Target, a DUF3805 domain-containing protein from a Clostridiaceae bacterium: MVTFFSPDDEGFRSNVNILVDGGIGEHFTLDEYADLAIEELSSFIENFEQIDFDEFETDNWKGYYIIYTGTYSEYELAWAQVFFMENDNVYIITFASTIDKYEVYISDAEFIAENLVLE

Starting nanobody, numbered sequentially like the target: QVQLVEYGGGSVQAGGYLRLSCVASGSIFFIRATGWYRQAPGKERELVASITSDGSTNYADSVKGRFTISRDNAKNTVYLQMNSLKPEDTAVYYCAAESKLLPGILYWGQGTQVTVSS

In silico complex, binder last:
């Protein structure tokens, strides 16, 4: 798991996280994994609102993205996540920010996701 | 939705020991890491120990060598063995889990009181 933080040093820091969930393809398709993930997110996040969900493709991978908002602690947050599968492993790239900082950092998160190269 | 329940809190004398258990139920599929946090009156909540799904552990400096975190996957239970307890270990101890889907966001248990008397 790898996490990149915004330069902000106060309140909720915008961040990009990259995580690998290994061996998933032995038991689930990416579609099944995404369905489970959305169900978990919708049941856990207070004031959950799904903004968008669709297939997403870069030069390096193809999968799904989801954009959603909700409340955590005292913060109103926005998330943009992508899921893709390679060699039975699911890769999860998660951008999180307060809603007001989403537009400031989302392009950096998109750059990271689009340029992820798997070996 | 994941639910976390702590067991094993209580009162002991300094130099004593306790073993805390955190039992996870519900939607545990996405749990990446489970940890123990503590909060003494008037203080900030602090990480005590954590264990990832692959078994990697981390400890606060104040508890290294005295506390051990471990996992029993068959029981969906994470343990904190607390040896050589000191009065400064007195706090409410919370189990918390981090999801693969929500990095940096924690699901919290209700907490269990640990009191160490001199």
């Amino acid at each position: 798991m790898v996490t990149f933080f915004s330069p902000d040093d106060e309140g909720f820091r915008s961040n990009v996280n990259i995580l690998v969930d290994g061996g998933i393809g032995e038991h689930f398709t990416l579609d099944e994994y995404a369905d489970l993930a959305i169900e978990e997110l919708s049941s856990f996040i207070e004031n959950f609102e799904q903004i968008d969900f669709d297939e997403f493709e870069t030069d390096n991978w193809k999968g799904y993205y989801i954009i959603y908002t909700g409340t955590y602690s005292e913060y109103e947050l926005a998330w943009a996540q992508v899921f893709f599968m390679e060699n039975d492993n699911v890769y999860i790239i998660t951008f999180a920010s307060t809603i007001d900082k989403y537009e400031v950092y989302i392009s950096d998160a998109e750059f990271i996701a689009e340029n992820l190269v798997l070996e | 939705q994941v639910q976390l329940v702590e067991y094993g809190g209580g009162s002991v004398q300094a130099g004593g020991y306790l073993r805390l258990s955190c039992v996870a139920s519900g939607s545990i599929f996405f749990i990446r890491a489970t940890g123990w946090y503590r909060q003494a009156p008037g203080k900030e909540r602090e990480l005590v120990a954590s264990i990832t799904s692959d078994g990697s552990t981390n400890y606060a400096d104040s508890v290294k060598g005295r506390f051990t975190i471990s996992r029993d996957n068959a029981k969906n239970t994470v343990y904190l063995q607390m040896n050589s307890l000191k009065p400064e270990d007195t706090a409410v101890y919370y189990c918390a889990a981090e999801s693969k889907l929500l990095p940096g966001i924690l699901y919290w248990g209700q907490g269990t009181q640990v009191t160490v008397s001199s």

All structures and binding outcomes here are model predictions, and experiments might show something different.

## Mutant 1: Phe29→Ile

The mutation under evaluation is Phe29→Ile in the nanobody's CDR1, and the result is predicted to bind more tightly than the starting sequence. Phe29 lies against target Ile24, Phe28 and Tyr33, whereas isoleucine keeps only Phe28. However, the backbones of binder Gln1 and Val2 gain hydrogen bonds to target Glu40, and binder Ser27 settles against that residue. The smaller hydrophobic side chain may let this edge of the nanobody seat better. This mutant becomes the parent sequence.

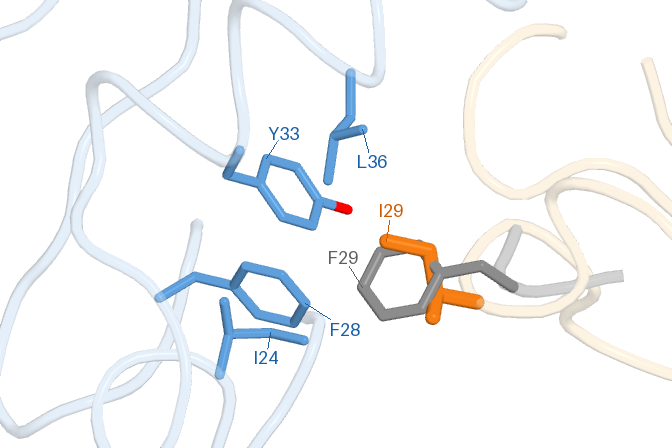
Phe29→Ile, with the old side chain in gray, the new one in orange, and target Ile24, Phe28, Tyr33 and Leu36 in blue. Only one of the repeated predictions is pictured each time, with dashes for its possible hydrogen bonds; the text counts only contacts that most of the models share.

## Mutant 2: Leu106→Val

With Leu106→Val in CDR3, the complex seems more loosely bound in the model. Leucine only grazes target Phe44 and Tyr72, and the shorter valine makes no lasting contact. So small a loss may not explain the result, and β-branching could also alter the loop's shape. Leu106 stays.

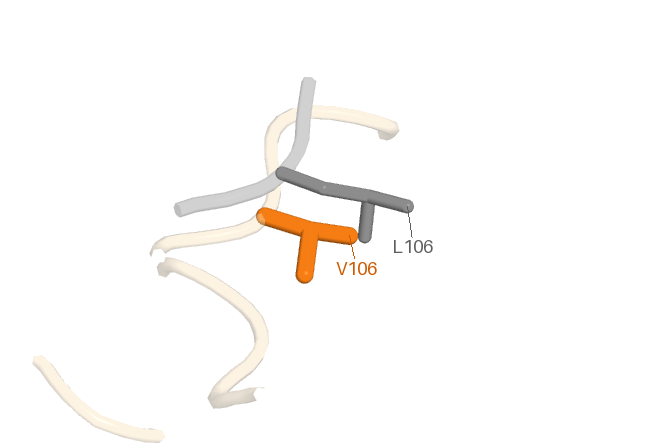
Leu106→Val, with no target residue near enough to be drawn.

## Mutant 3: Ile29→Phe/Phe30→Gly

By the model's reckoning, the CDR1 mutant Ile29→Phe/Phe30→Gly is a far weaker binder than the parent sequence. Phe30 covers Tyr33, Leu36, Ala37 and Glu40 on a target helix. Glycine offers nothing there, and the restored Phe29 moves from target Phe28 onto the vacated patch. Binder Gln1 and Val2 lose their hydrogen bonds to target Glu40. One ring standing in for another apparently costs the loop its register, though the mutations' shares cannot be separated. Neither is kept.

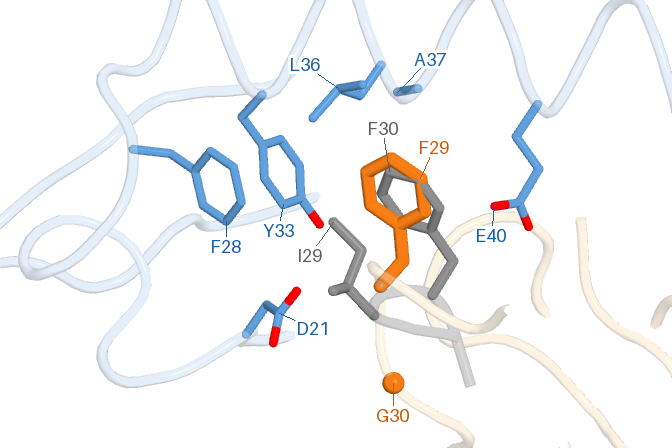
Ile29→Phe/Phe30→Gly, with target Phe28, Tyr33, Leu36, Ala37 and Glu40.

## Mutant 4: Glu98→Leu

Given Glu98→Leu in CDR3, the mutant is expected to fall short of the parent sequence in binding. Glutamate just brushes target Met1, and leucine finds no stable partner. Binder Gln1, Ser27 and Lys100 lose contact with target Phe44, Glu40 and Leu19, respectively. The effect looks indirect, perhaps because Glu98 helps position the loops, and the glutamate is retained.

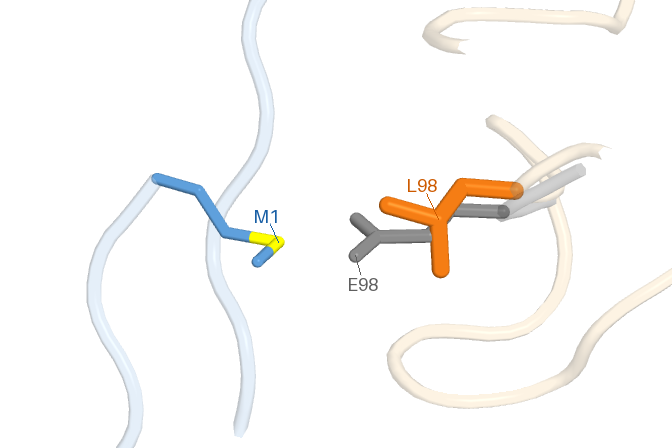
Glu98→Leu, with target Met1.

## Mutant 5: Ile105→Ala

Here the mutation is Ile105→Ala in CDR3, and the resulting nanobody is a looser predicted binder than the parent sequence. Both side chains touch target Phe44 and Tyr72, but a methyl group can cover much less of those rings. Binder Leu101 also loses target Phe83, while binder Gln1 and Ser27 lose contacts along the helix. Isoleucine's hydrophobic bulk probably steadies the interface, and it stays.

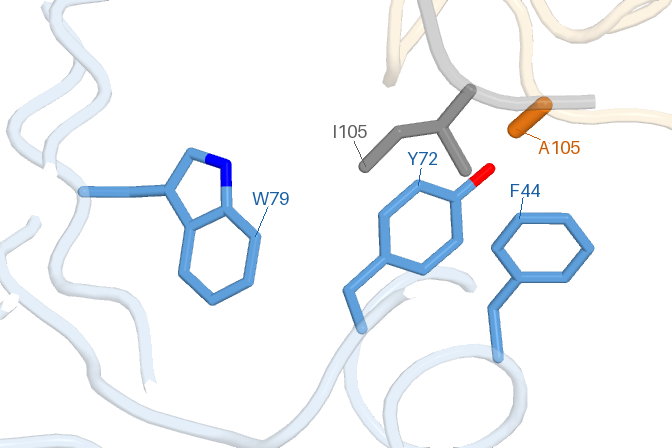
Ile105→Ala, with target Phe44, Tyr72 and Trp79.

## Mutant 6: Arg32→Ser/Tyr107→Asn

With Arg32→Ser/Tyr107→Asn, in CDR1 and CDR3, the modelled complex seems much more loosely bound. Arg32 reaches target Met1 and Leu19, which serine cannot. Tyr107 hydrogen-bonds to target Glu40 and rests against both it and Phe44, while asparagine keeps only Phe44. Binder Pro103 also trades target Thr94 for Met1. Shortening either side chain could be responsible, and both mutations are dropped.

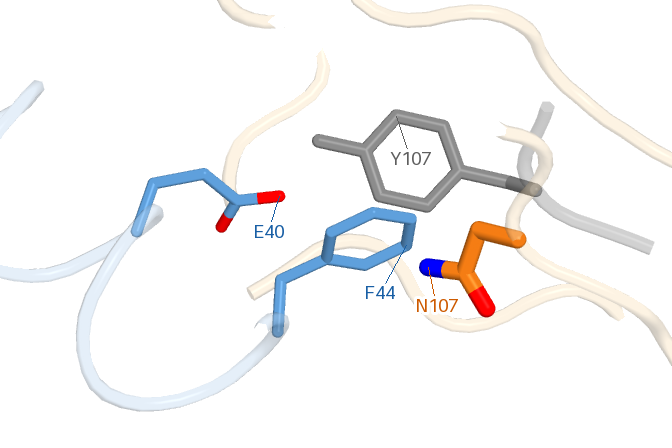
Tyr107→Asn, with target Glu40 and Phe44.

## Mutant 7: Pro103→Gly

The model rates Pro103→Gly, in CDR3, a weaker binder than the parent sequence. Proline sits against Asn17 and Thr94 on the target's strands, whereas glycine only skims Met1 and Asn17. Binder Arg32 also loses target Met1. Glycine removes both a compact contact surface and a backbone restraint, and either may matter. Pro103 remains.

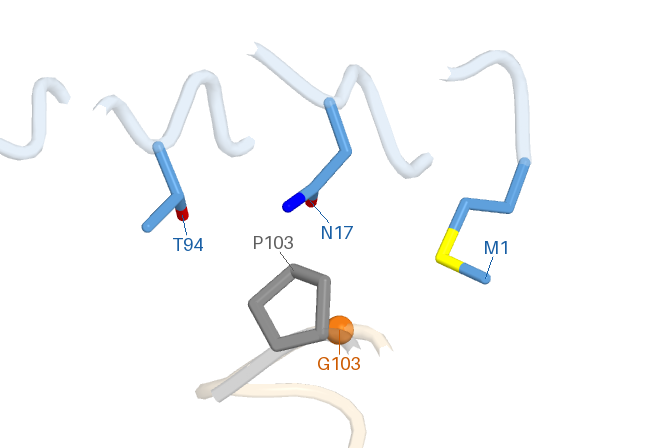
Pro103→Gly, with target Met1, Asn17 and Thr94.

## Mutant 8: Phe30→Ile

Given Phe30→Ile in CDR1, binding is expected to fall far short of the parent sequence. The model cannot place this mutant reliably, so its contacts are unknown. In the parent sequence, the flat ring spans target Tyr33, Leu36, Ala37 and Glu40. Hydrophobicity alone seems insufficient here, since a short, branched side chain is unlikely to cover the same patch. Phe30 stays.

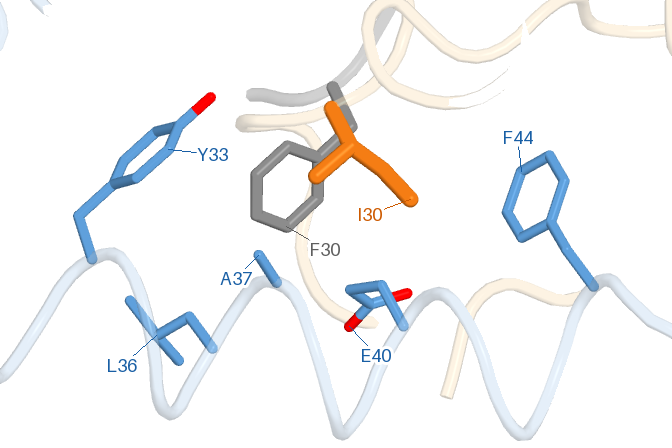
Phe30→Ile, with target Tyr33, Leu36, Ala37, Glu40 and Phe44.

## Mutant 9: Arg32→Trp/Pro103→Asn

The pair under evaluation is Arg32→Trp/Pro103→Asn, in CDR1 and CDR3, and it yields a looser predicted binder than the parent sequence. Despite its size, tryptophan only brushes target Met1 and Val20, losing arginine's contact with Leu19. Asparagine keeps target Asn17 but gives up Thr94. Both positions seem to fit less closely, so neither can be singled out, and neither change is kept.

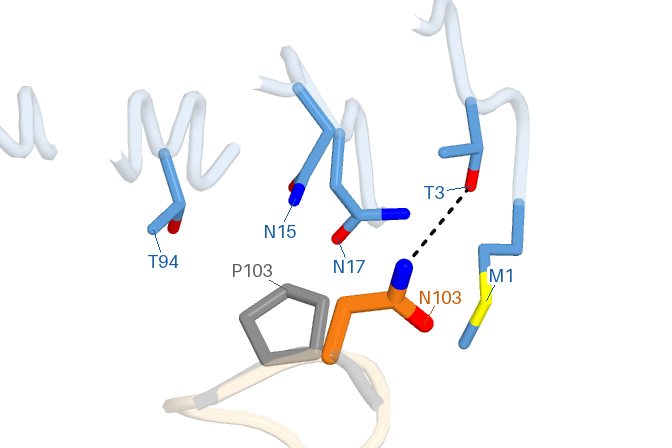
Pro103→Asn, with target Met1, Asn15, Asn17 and Thr94.

## Mutant 10: Ile105→Arg

With Ile105→Arg in CDR3, the complex seems far more loosely bound in the prediction. Arginine still lies against target Phe44 and Tyr72, and binder Ser99 gains Phe44, but binder Gln1 loses that ring and binder Pro103 loses target Thr94. Taken with the alanine mutant, this suggests the site needs a medium-sized hydrophobic group, and that a long, charged one disturbs its neighbours. Ile105 is retained.

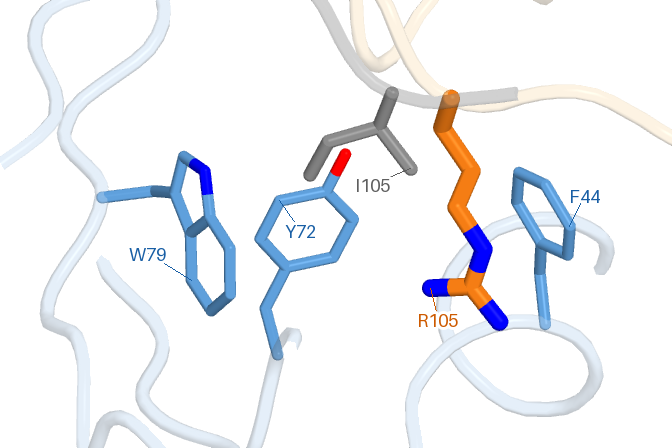
Ile105→Arg, with target Phe44, Tyr72 and Trp79.

## Mutant 11: Leu106→Ile

By the model's reckoning, Leu106→Ile in CDR3 makes a weaker binder than the parent sequence. Leucine's glancing contact with target Phe44 and Tyr72 shrinks to Phe44 alone, and binder Leu102 loses Phe44. Isoleucine matches leucine in size but branches next to the backbone, as valine does, so both results may reflect loop geometry. Leu106 stays.

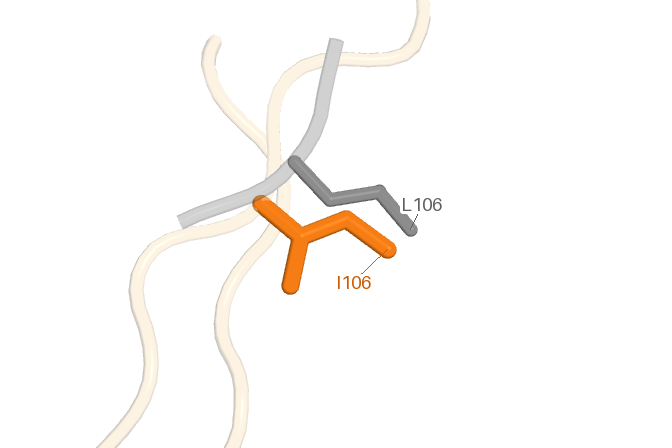
Leu106→Ile, with no target residue within drawing range.

## Mutant 12: Leu101→Asn

Given Leu101→Asn in CDR3, the mutant is expected to bind far less well than the parent sequence. Leucine nestles among target Ala37, Glu40, Leu41 and Phe83, its backbone hydrogen-bonded to Gln81. Asparagine keeps that bond and adds others to Glu40 and the Ala37 backbone, but loses Phe83. Binder Ser99 also bonds to target Glu40, while binder Gln1 and Val2 let go of it. The new hydrogen bonds probably cannot repay the cost of burying an amide in a largely nonpolar pocket. Leu101 remains.

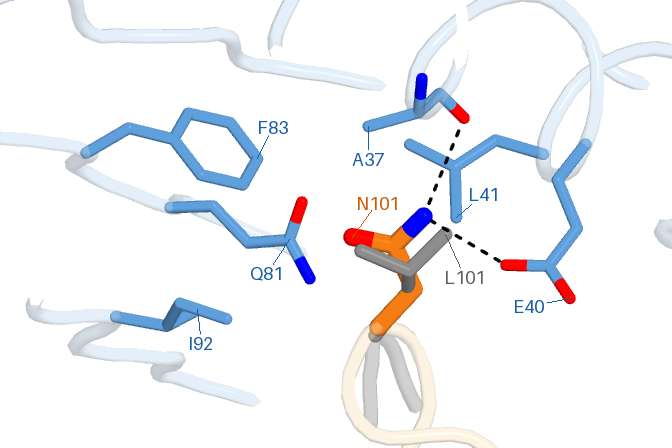
Leu101→Asn, with target Ala37, Glu40, Leu41, Gln81 and Phe83.

## Mutant 13: Lys100→Tyr

The mutation evaluated is Lys100→Tyr in CDR3, and the result is a tighter predicted binder than the parent sequence. Lysine touches target Leu19 and forms a salt bridge with Asp21. Tyrosine gives up the charge pair but spreads over target Leu19, Val20, Asp21 and Ile92. Binder Pro103 gains target Leu19, although binder Arg32 loses Met1. Covering these strands with a ring appears to be worth more than the salt bridge. This mutant becomes the parent sequence.

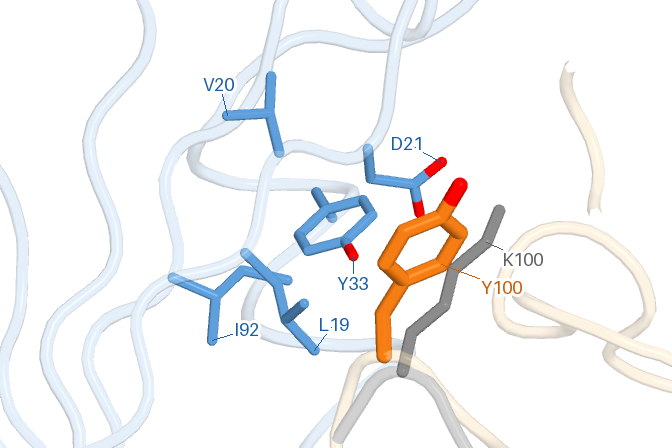
Lys100→Tyr, with target Leu19, Val20, Asp21, Tyr33 and Ile92.

## Mutant 14: Tyr100→Pro

With Tyr100→Pro in CDR3, the modelled complex seems much more loosely bound. Of tyrosine's partners on the target, proline keeps only Asp21, leaving Leu19, Val20 and Ile92. Next door, binder Leu101 loses target Phe83. Proline lacks the reach to cover the strands, and its constrained backbone may also pull the leucine out of place. Tyr100 stays.

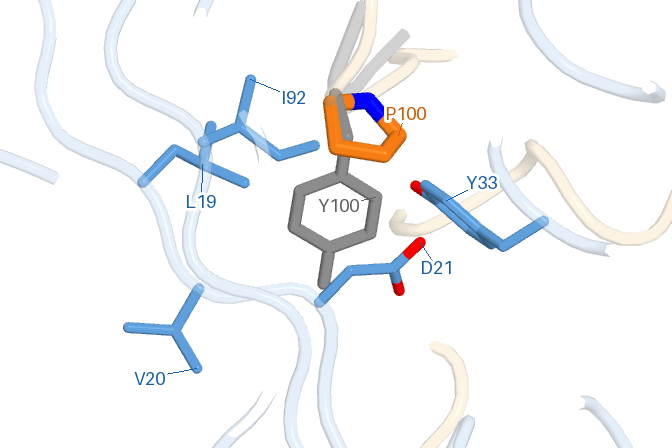
Tyr100→Pro, with target Leu19, Val20, Asp21, Tyr33 and Ile92.

## Mutant 15: Ile28→Thr

The model judges Ile28→Thr, in CDR1, about as good a binder as the parent sequence. Neither side chain makes persistent contact with the target, which may be why a polar group can replace a hydrophobic one of similar shape. The parent sequence is unchanged.

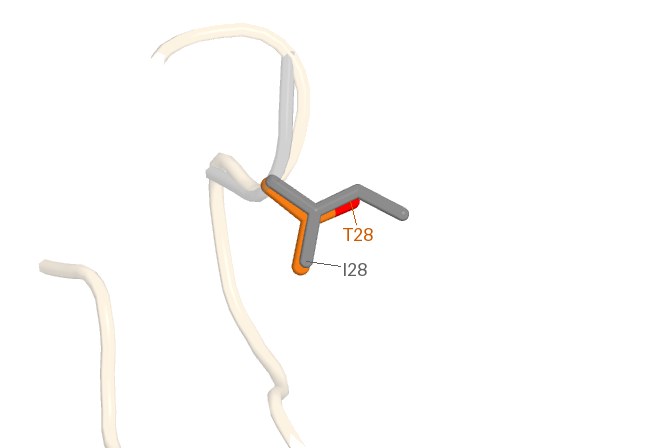
Ile28→Thr, with no target residue close enough to appear.

## Mutant 16: Ile28→Thr/Ser99→Leu

Given Ile28→Thr/Ser99→Leu, in CDR1 and CDR3, the mutant is expected to surpass the parent sequence in binding. Thr28 again stays clear of the target. Ser99 has no regular partner, but leucine reaches target Glu40, presumably along its nonpolar stem. Binder Val2 also closes against that glutamate, while binder Ser27 loses its hydrogen bond to it. Since Ile28→Thr alone makes little difference, Leu99 is the likely source of the gain. Both mutations enter the parent sequence.

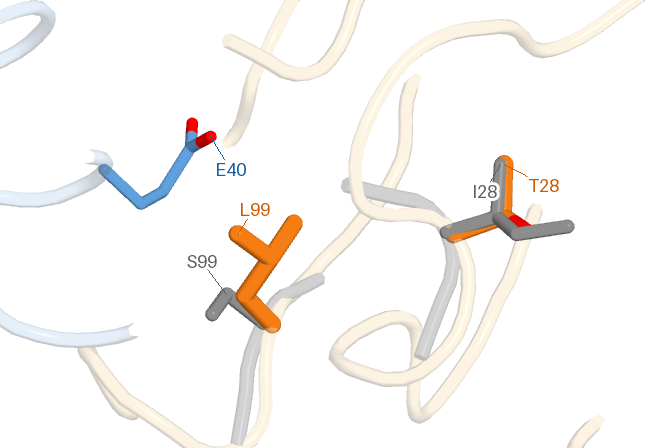
Ile28→Thr/Ser99→Leu, with target Glu40.

## Mutant 17: Pro103→Ile

Under evaluation is Pro103→Ile in CDR3, which gives a far looser predicted binder than the parent sequence. Proline by now rests on target Asn17, Leu19 and Thr94, and the mutant has no trustworthy binding geometry to compare. Together with the glycine and asparagine mutants, this suggests that proline's compact ring and fixed backbone matter more than added hydrophobic bulk. Pro103 is kept.

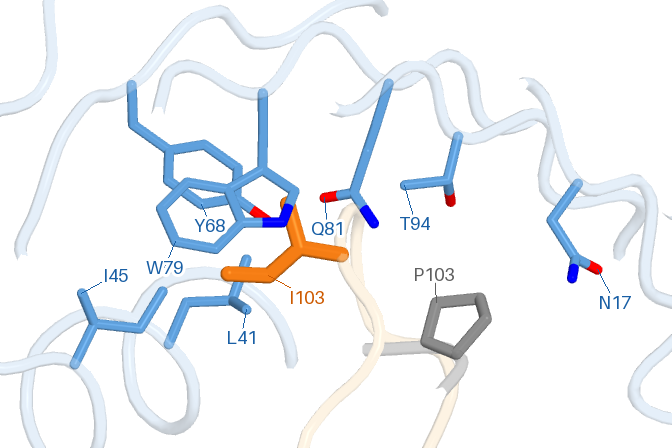
Pro103→Ile laid onto the parent sequence's pose, with target Asn17, Leu41, Tyr68, Trp79, Gln81 and Thr94.

## Mutant 18: Ile29→Gly

With Ile29→Gly in CDR1, the complex is predicted to be much more loosely bound. In the current parent sequence, isoleucine touches target Ile24, Phe28 and Tyr33. The model finds no dependable placement for the mutant, but glycine would vacate that hydrophobic patch and could loosen the loop beside binder Phe30. Trimming phenylalanine to isoleucine appears to help only because enough side chain remains. Ile29 stays.

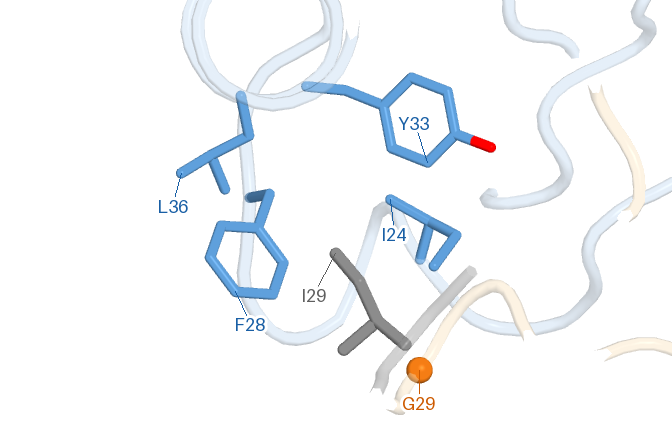
Ile29→Gly laid onto the parent sequence's pose, with target Ile24, Phe28, Tyr33 and Leu36.

## Mutant 19: Tyr100→Phe

By the model's reckoning, Tyr100→Phe in CDR3 binds about as well as the parent sequence. Both rings lie over target Leu19, Val20 and Asp21. The hydroxyl therefore seems dispensable, which points to the ring as the reason tyrosine improves on lysine. The parent sequence keeps Tyr100.

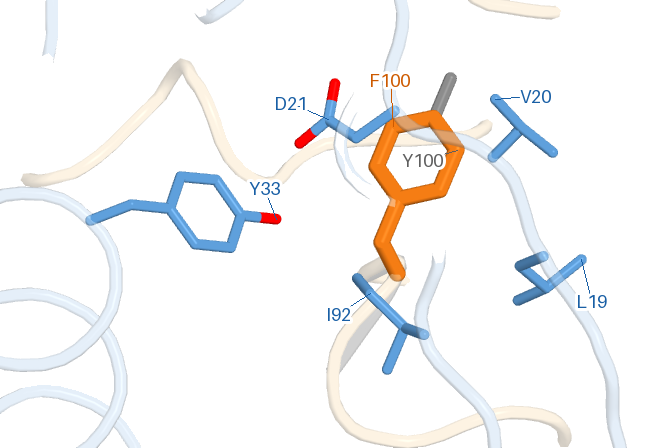
Tyr100→Phe, with target Leu19, Val20, Asp21, Tyr33 and Ile92.

## The resulting design

The best design is mutant 16, carrying Ile28→Thr/Phe29→Ile/Ser99→Leu/Lys100→Tyr. It is predicted to bind far better than the starting nanobody, and the model is confident of its interface.

Final sequence: QVQLVEYGGGSVQAGGYLRLSCVASGSTIFIRATGWYRQAPGKERELVASITSDGSTNYADSVKGRFTISRDNAKNTVYLQMNSLKPEDTAVYYCAAELYLLPGILYWGQGTQVTVSS

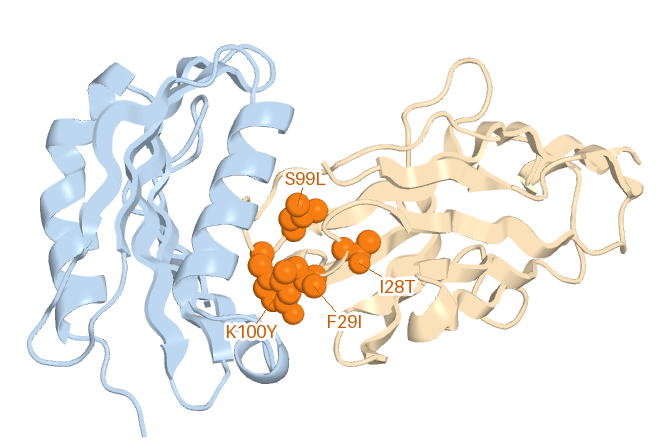
The whole final complex, with the target in pale blue, the binder in pale orange and the side chains that differ from the start as orange spheres.

## What the target wants

The predictions favor closely fitted hydrophobic side chains between the target's helix and strands. In CDR3, binder Leu101 fills the pocket by target Ala37, Leu41 and Phe83. Binder Leu102, never mutated, lies against target Leu41, Phe44, Ile45 and Trp79. Binder position 100 does best with an aromatic ring over target Leu19 to Asp21, position 103 with proline by target Asn17 and Thr94, and position 105 with isoleucine against target Phe44 and Tyr72.

In CDR1, the model prefers phenylalanine at position 30, along the target helix, and isoleucine at 29, by target Ile24, Phe28 and Tyr33. Position 28 tolerates threonine. Target Glu40 is a hub, taking hydrogen bonds from binder Tyr107 and the N-terminal backbone, and nonpolar contact from binder Leu99. Binder Arg32 and Tyr107 are prudent to keep, although they are only tested in double mutants.

The predictions argue against polar or charged replacements at binder positions 101 and 105, against shrinking 29, 30 or 105 to glycine or alanine, and against proline at 100 or its removal from 103. They also disfavor β-branched residues at 30 and 106 and leucine at 98, even though 98 and 106 hardly meet the target. On this surface, an extra hydrogen bond or salt bridge appears to be a poor trade for a well-fitted nonpolar contact.